The binder covers an exposed β-strand on the protein-export protein SecB from Ignatzschineria, along with a neighbouring loop and helix. It is a 63-residue minibinder whose first strand pairs with that target strand through backbone hydrogen bonds. Every structure and outcome here comes from computation, and none from a binding experiment.

Target sequence: MSETNQTNEVNQENQASFDILRIYTKNVSLESPSTPEIFKMEVQPEIQIQLSNEEREIEPGIHEVALKVTVTAKSEDKIMFIAEVEQAGLFQLVNFPAEQLQAIRGGYCPNILYPYARQSLDNLISKGGFPPVILSPINFEAVYAERQAQMRADAENMDA

Starting binder: SNYYEYLLLQRPGKFKVFVPLPVDEDDTEEEIQELIEEIAEAFEEAESKEEFEEMAEEIFASR

Here is the predicted structure of the unmutated complex.
């Protein structure tokens, strides 16, 4: 009687599978529009970091997830630099239920990509002659889960 | 397909904030940058993370 819950969930030939096939940088850019004059200024920059991620299935079960990170450093209305990295990966995601698949692509995969993007950004900023910027850790899985919980709450409270 | 935008704001000696932006593919780059500037201004003015979150919610609600 009680065995049915686990037996019914397991189809021996349809096990969910996650693999990383490739990690690669799609785009890298650095702009320093106020050089060399900006180097003479004693400044404590404001750091704005814009992040976006997109996903697409390129073949059945194979998904590209791309995380774009743009770091803008400003001081007194002058841009010190804009450093951008688009970090991507090919992931094999097979036999996941749709909800789990979306959580993997929207949370788990960006978590995997972020340290690679951070390291690339560190290198770019150093090549620009600027002091390092320490990017805060981000838990994309937690962010995704919170966003999904909010969407469910909004749907239940849909009452015009 | 899925499209997500986030803003992380930090500067020395101040709390850090991470803000999921309520935008989609229909928003223009100009509209997104205007939103980012409003959020950045709120970050400069706020004295705590909680105060910032309240200010950000008001900005989002006005859209």
């Amino acid at each position: 009687m009680s065995e049915t819950n686990q037996t019914n969930e397991v189809n021996q030939e349809n096990q969910a599978s996650f693999d990383i096939l490739r990690i690669y940088t799609k785009n890298v850019s650095l702009e320093s529009p106020s050089t060399p004059e900006i180097f003479k200024m004693e400044v404590q920059p404001e750091i704005q970091i814009q992040l976006s991620n997109e996903e697409r299935e390129i073949e059945p079960g194979i998904h590209e997830v791309a995380l774009k990170v743009t770091v803008t450093a400003k001081s007194e209305d002058k841009i010190m630099f804009i450093a951008e990295v688009e970090q991507a990966g090919l992931f094999q995601l097979v036999n996941f239920p749709a909800e789990q698949l979306q959580a993997i692509r929207g949370g788990y995969c960006p978590n995997i990509l972020y340290p690679y993007a951070r390291q690339s950004l560190d290198n770019l900023i150093s090549k620009g002659g600027f002091p390092p910027v320490i990017l805060s850790p981000i838990n994309f899985e937690a962010v995704y889960a919170e966003r999904q919980a909010q969407m469910r709450a909004d749907a239940e409270n849909m009452d015009a | 397909s899925n499209y997500y935008e986030y803003l992380l704001l930090q500067r020395p000696g101040k709390f850090k904030v991470f803000v999921p932006l309520p935008v989609d593919e229909d928003d223009t780059e100009e509209e997104i940058q205007e939103l980012i500037e409003e959020i950045a201004e709120a970050f400069e003015e706020a004295e705590s993370k909680e105060e910032f979150e309240e200010m950000a919610e008001e900005i989002f609600a006005s859209r």

Binder residues Tyr4, Tyr6, Leu8 and Gln10 pair with target Asn53, Leu51, Ile49 and Ile47, respectively. Each round alters the working design, meaning the best so far, and is judged against it. Only changes that improve the prediction are carried forward.

## Round 1: E5H

Binder Glu5 hydrogen-bonds to target Gln50 and rests against Ser52. The predicted verdict on E5H is an equivalent binder. His5 keeps the Ser52 contact and gives up the hydrogen bond, which suggests that this bond contributes little.

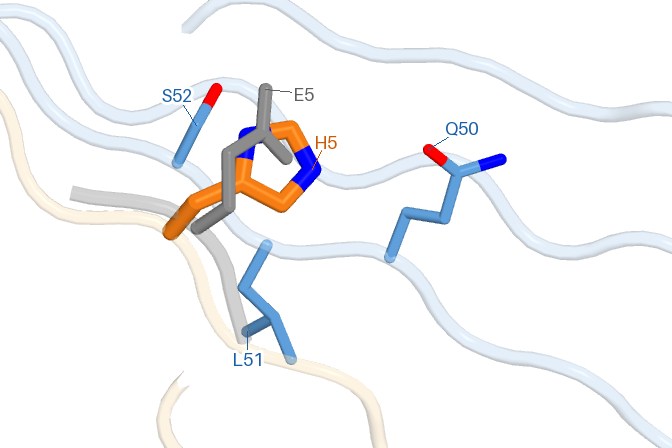
E5H beside target Gln50, Leu51 and Ser52, with the old side chain in gray, the new one in orange and target residues in blue. Throughout, dashed lines are the polar contacts of just the one model drawn; the text goes by what most predictions agree on, which may be fewer bonds.

## Round 2: L7F/K16H

Consider L7F/K16H, where binder Leu7 grazes target Ile49 and Lys16 hydrogen-bonds to target Ser136. Predicted affinity is lowered. The variant has no reliable placement on the target, so contacts cannot show whether the bulkier phenylalanine or the shorter histidine is responsible.

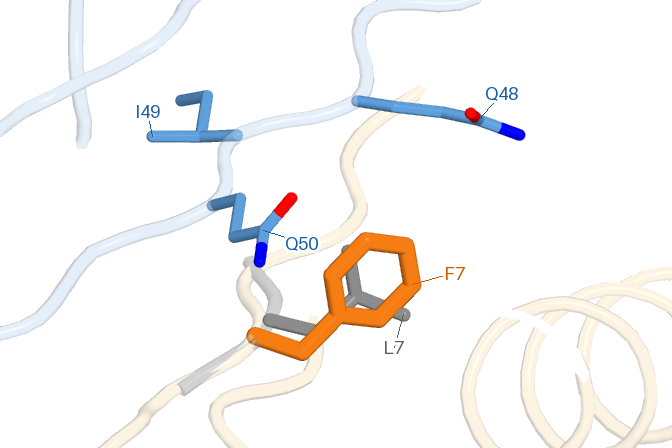
L7F near target Gln48, Ile49 and Gln50.

## Round 3: E37D

Glu37, in the binder's first helix, makes no lasting contact with the target. In silico, E37D should not alter affinity. The shorter Asp37 also stays clear, and a hydrogen bond from binder Gln33 to target Gln50 disappears at no apparent cost.

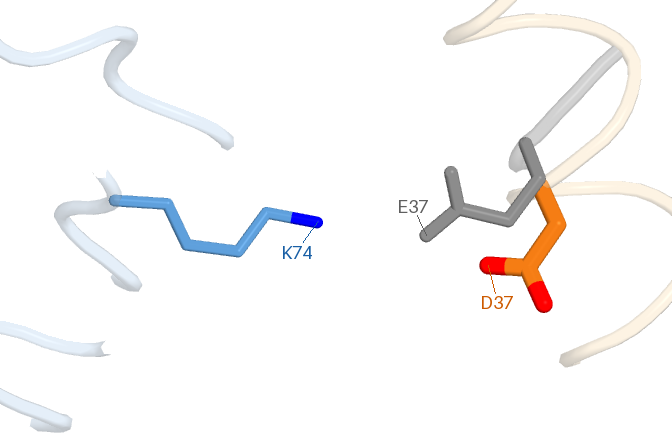
E37D with target Lys74.

## Round 4: L9M/F18M

Binder Leu9 lies against target Gln48, and Phe18 against target Ile138 and Val143. Swap in L9M/F18M and the binder is expected to bind much like the working design. Met9 keeps its partner, while Met18 retains only Ile138. The binder's N-terminal residues gain hydrogen bonds, perhaps offsetting the loss of its Tyr6 contact with target Phe140 and its Arg11 salt bridge to target Glu46.

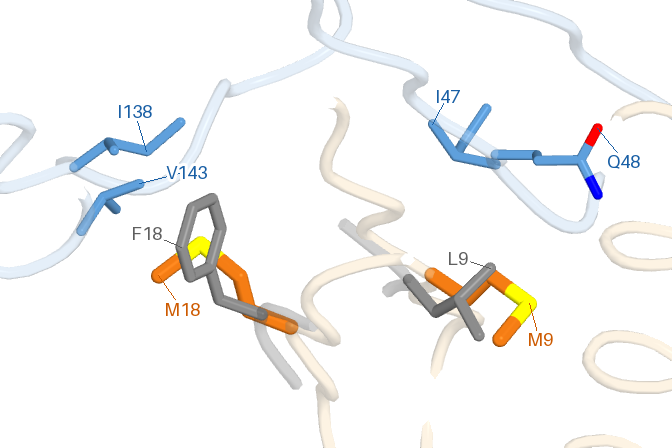
L9M/F18M with target Ile47, Gln48, Ile138 and Val143.

## Round 5: L7K/L8I

Binder Leu7 only brushes target Ile49, whereas Leu8 pairs with its backbone and presses against both it and target Ser136. For L7K/L8I, the computed verdict is an impaired binder. No dependable bound structure emerges. A charge at position 7 may unsettle the pairing strand, though this round cannot separate the two changes.

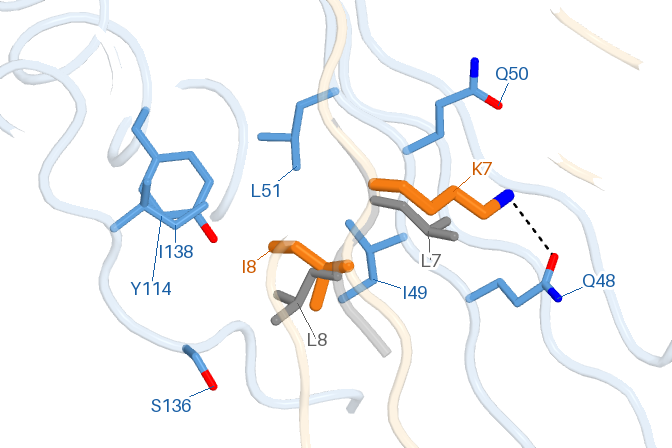
L7K/L8I among target Gln48 to Leu51, Ser136 and Ile138.

## Round 6: L8I/I36V

Consider L8I/I36V, which replaces binder Leu8, against target Ile49 and Ser136, and helix residue Ile36, against target Gln48 and Gln50. Predicted affinity is raised, and this becomes the working design.

Ile8 keeps the backbone pairing and now touches target Ile49 and Leu51. The smaller Val36 draws back, while binder Glu5 and Leu7 settle against target Gln50. A β-branched residue such as isoleucine suits a strand, but either change could supply the gain. The result also points to L7K as the likelier liability in round 5.

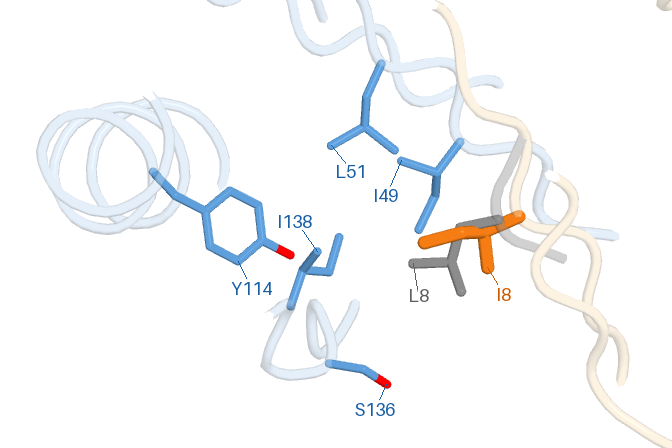
L8I with target Ile49, Leu51, Tyr114, Ser136 and Ile138.

## Round 7: I8N/Q10V

Binder Ile8 sits against target Ile49 and Leu51, and Gln10 pairs with and leans on target Ile47. In silico, I8N/Q10V should lower affinity sharply. The complex can no longer be modelled with confidence. Polar asparagine plausibly fits poorly among these hydrophobic side chains, although Val10 may share the blame.

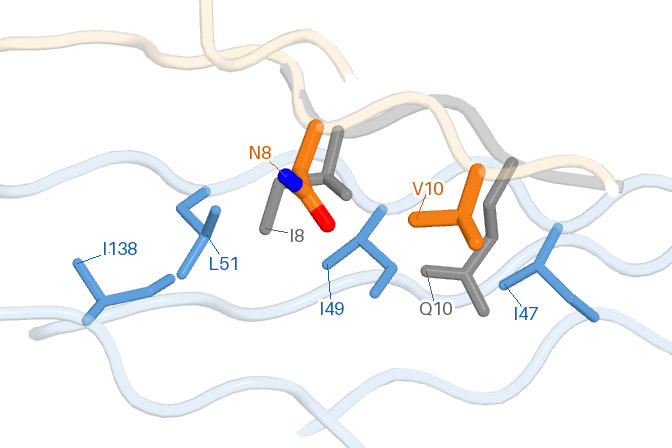
I8N/Q10V with target Ile47, Ile49, Leu51 and Ile138.

## Round 8: V23L/E29T

The backbone of binder loop residue Val23 hydrogen-bonds to target Arg147, while helix residue Glu29 has no regular target partner. Swap in V23L/E29T and the binder ends up weaker in the prediction. Leu23 merely skims Arg147, Thr29 stays off the target, and binder Gln33 loses its bond to target Gln50. That last loss was harmless in round 3, so a disturbed loop or helix is the likelier cause.

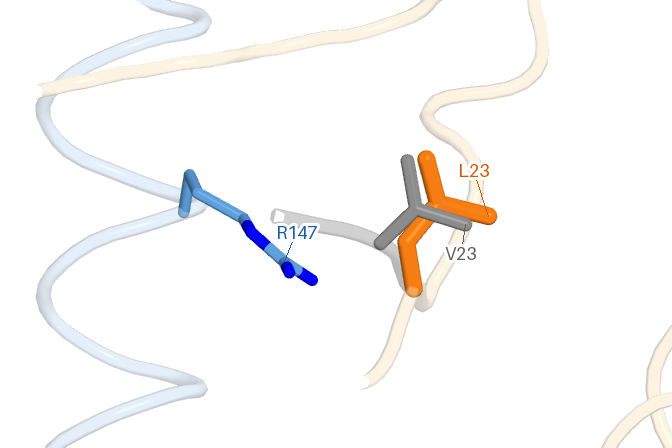
V23L beside target Arg147.

## Round 9: F18Y/Q33M

Phe18, on the binder's second strand, covers target Ile138 and Val143, and Gln33 hydrogen-bonds to target Gln50. The predicted verdict on F18Y/Q33M is an impaired binder. Tyr18 leaves the hydrophobic patch and only grazes target Ser136, Met33 makes no stable contact, and binder Tyr4 and Tyr6 come away from target Tyr144 and Phe140. The added hydroxyl may be unwelcome on this nonpolar surface, but its effect is not isolated.

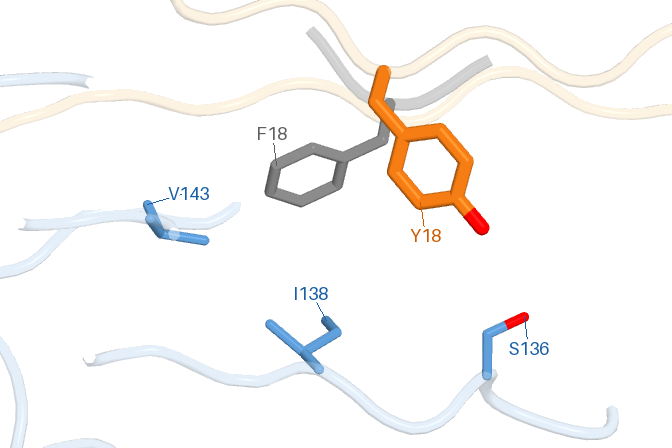
F18Y with target Ser136, Ile138 and Val143.

## Round 10: Y3T/V36S

Consider Y3T/V36S, where binder Tyr3 lies over target Ser52 and Glu54, and Val36 lightly touches target Gln48 and Gln50. Computed affinity is lowered. Thr3 reaches only Glu54 and Ser36 just brushes Gln50, which loses its packing with binder Glu5 and its bond to binder Gln33. Two smaller side chains may cover the target strand too thinly, and serine may also weaken the helix.

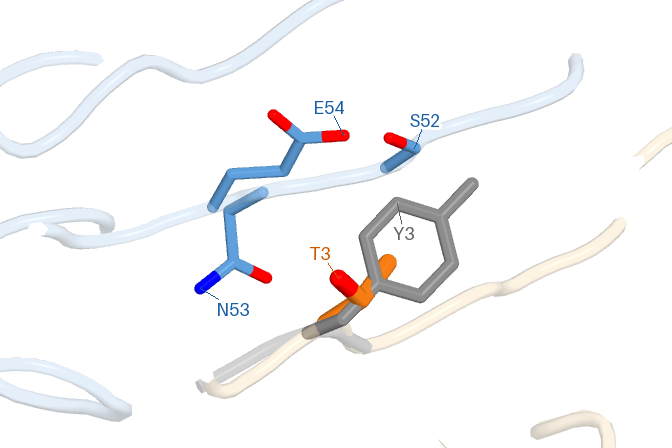
Y3T along target Ser52, Asn53 and Glu54.

## Round 11: N2T/E5K

Binder Asn2 pairs with the backbone of target Glu55, and Glu5 contacts target Gln50 and Ser52. In silico, N2T/E5K should leave affinity about where it is. Thr2 adds hydrogen bonds to target Glu55 and Gln102, and Lys5 still bonds to Gln50, though binder Leu7 slips off it. Exposed hydrogen bonds compete with water, which may explain why the new ones bring no net gain.

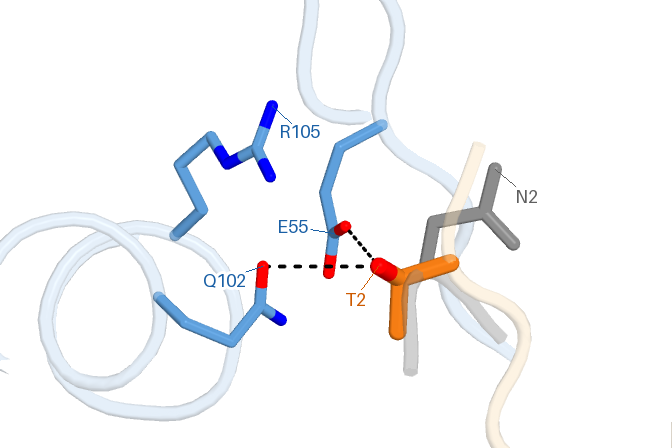
N2T near target Glu55, Gln102 and Arg105.

## Round 12: Y4R/I8L

Binder Tyr4 nestles among target Asn53, Gly106, Tyr144 and Arg147, and Ile8 touches target Ile49 and Leu51. Swap in Y4R/I8L and predicted binding stays level with the working design. Both positions keep their backbone pairing. Arg4 retains Tyr144 and forms a salt bridge with target Glu55, while Leu8 loses Leu51. The bridge may offset the lost packing, or both changes may matter little.

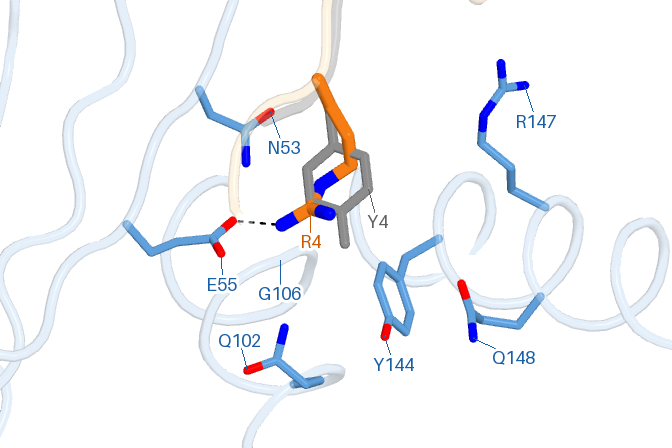
Y4R among target Asn53, Glu55, Gly106, Tyr144 and Arg147.

## Round 13: E44R

Glu44, in the binder's first helix, holds its negative charge close to that of target Glu46. For E44R, the computed verdict is an improved binder, and the change joins L8I/I36V in the working design.

Arg44 forms a salt bridge with Glu46, and binder Glu37 gains another with target Lys74. Turning repulsion into attraction probably explains the gain. It appears to outweigh both the nearness of Arg44 to the positive Lys74 and some lost packing by binder Glu5 and Leu7.

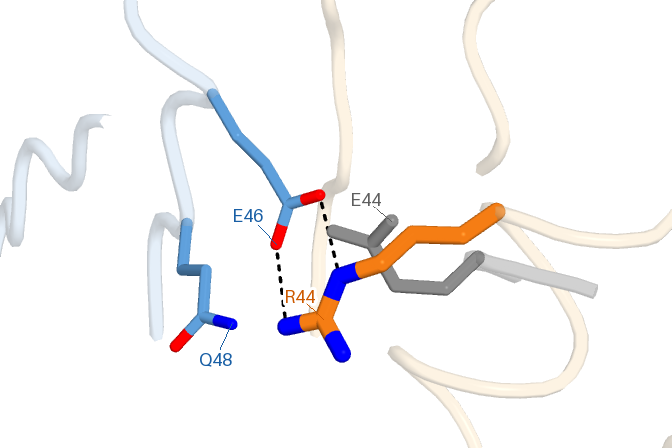
E44R with target Glu46 and Gln48.

## Round 14: E5M

Consider E5M, at a binder position that still hydrogen-bonds to target Gln50 and touches Ser52. Predicted affinity is neither raised nor lowered. Met5 keeps only the Ser52 contact, as histidine did, again suggesting that the hydrogen bond is dispensable.

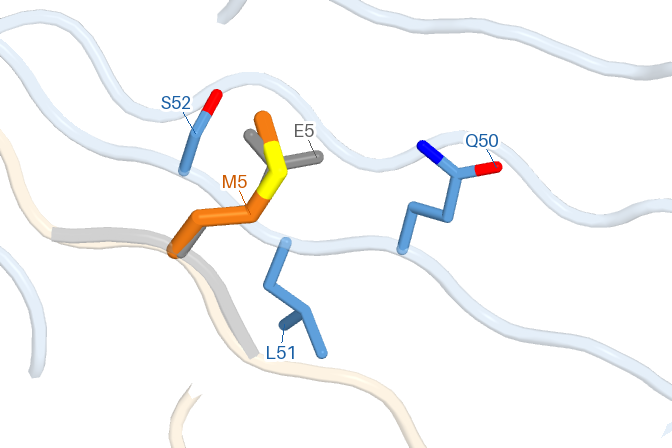
E5M beside target Gln50, Leu51 and Ser52.

## Round 15: Y3N

Binder Tyr3, just ahead of the first strand, rests on target Ser52 and Glu54. In silico, Y3N should not alter affinity. Asn3 makes only glancing contacts, and binder Glu5 loses its bond to target Gln50. The ring seems unnecessary, which shifts suspicion in round 10 toward V36S or toward threonine in particular.

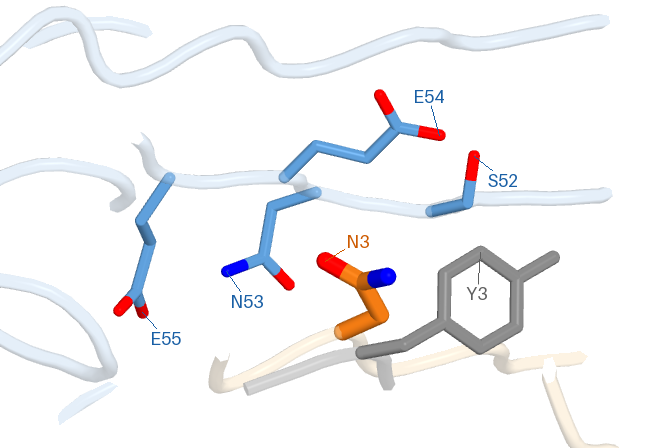
Y3N along target Ser52 to Glu55.

## Round 16: Y4Q

Binder Tyr4 pairs with target Asn53 and lies against Tyr144 and Arg147. Swap in Y4Q and the binder is expected to bind about as well as before. Gln4 keeps the pairing and loses Tyr144, but adds hydrogen bonds to Asn53 and the backbone of target Gly106. As with arginine here, polar contacts may stand in for ring packing.

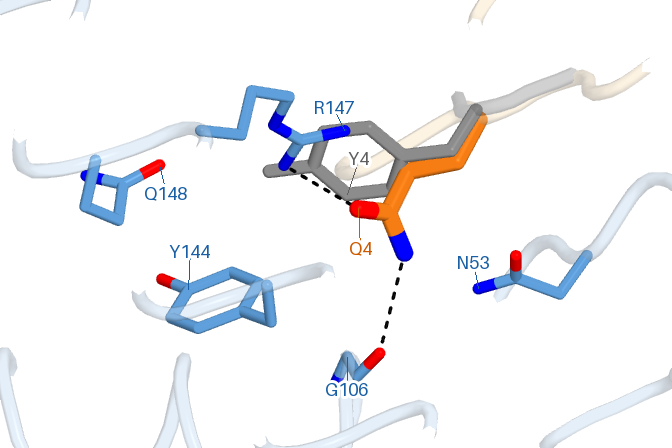
Y4Q among target Asn53, Gly106, Tyr144 and Arg147.

## Round 17: I8L/R11S

Binder Ile8 now contacts target Ile49, Leu51 and Ile138, and loop residue Arg11 forms a salt bridge with target Glu46. The predicted verdict on I8L/R11S is a severely impaired binder. Leu8 holds only Ile49, and Ser11 scarcely reaches target Pro45 and Glu46.

Because I8L was tolerated in round 12, losing Arg11 is the stronger suspect. Yet its salt bridge vanished without penalty in round 4, so its packing, its charge or the combined loss at both positions may be what matters.

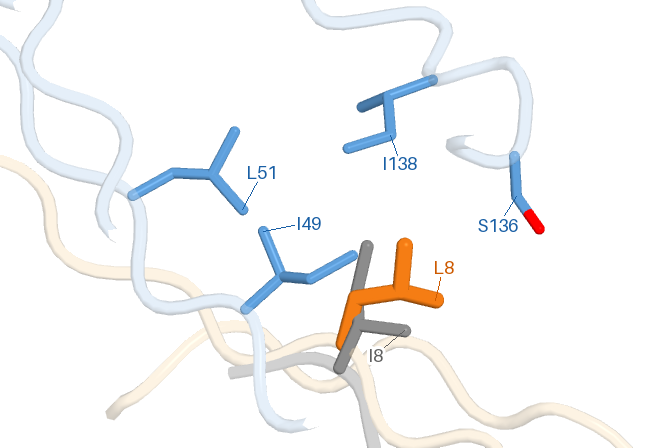
I8L with target Ile49, Leu51, Ser136 and Ile138.

## Round 18: E5R/E25R

Consider E5R/E25R, where binder Glu5 contacts target Gln50 and Ser52, and loop residue Glu25 has no persistent target partner. Predicted affinity is raised, and both changes are kept.

Arg5 touches only Ser52, and Arg25 grazes target Glu54. Binder Val36 closes on Gln50, while binder Tyr3 leaves Glu54. These small shifts do not readily explain the gain. Replacing two acids with two bases may suit this acidic target at longer range, but neither change can be credited alone.

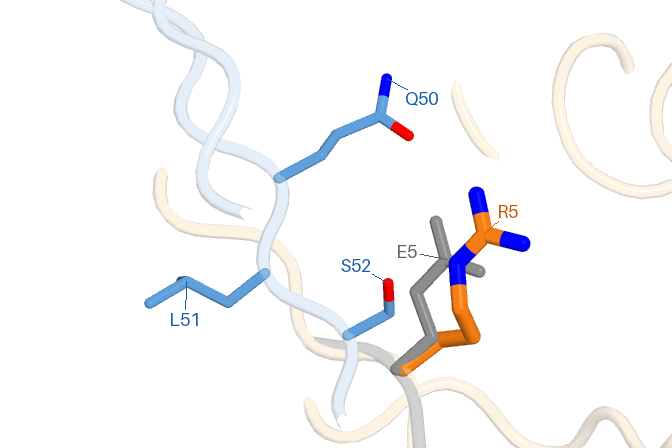
E5R beside target Gln50, Leu51 and Ser52.

## What this surface asks of a binder

The best design carries E5R/L8I/E25R/I36V/E44R. It is predicted to bind far better than the starting binder, and its interface is modelled with confidence.

Final binder: SNYYRYLILQRPGKFKVFVPLPVDRDDTEEEIQELVEEIAEAFREAESKEEFEEMAEEIFASR

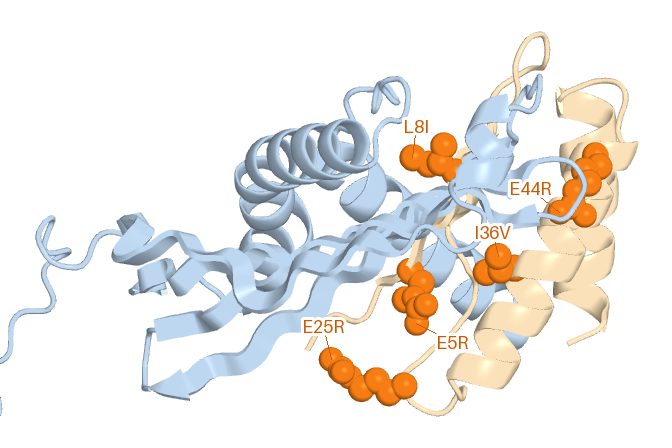
The whole final complex, with the target in pale blue, the binder in pale orange and side chains that differ from the start as orange spheres.

The predictions favor a binder strand that pairs with target Ile47 to Asn53 through positions 4, 6, 8 and 10, backed by hydrophobic side chains. Binder Tyr6, Ile8 and Phe18 together cover target Ile49, Leu51, Ile138, Phe140 and Val143. They also favor arginine at binder positions 11 and 44, facing target Glu46, and possibly more positive charge near target Glu54. Positions 2 to 5 accept a range of side chains, and extra hydrogen bonds there bring little predicted benefit.

The clearest thing to avoid is an acid facing target Glu46. The other warnings come from paired changes and are less certain: the predictions disfavor lysine or phenylalanine at binder position 7, small polar residues at 8, 11 or 36, tyrosine at 18, and disturbing the loop that meets target Arg147.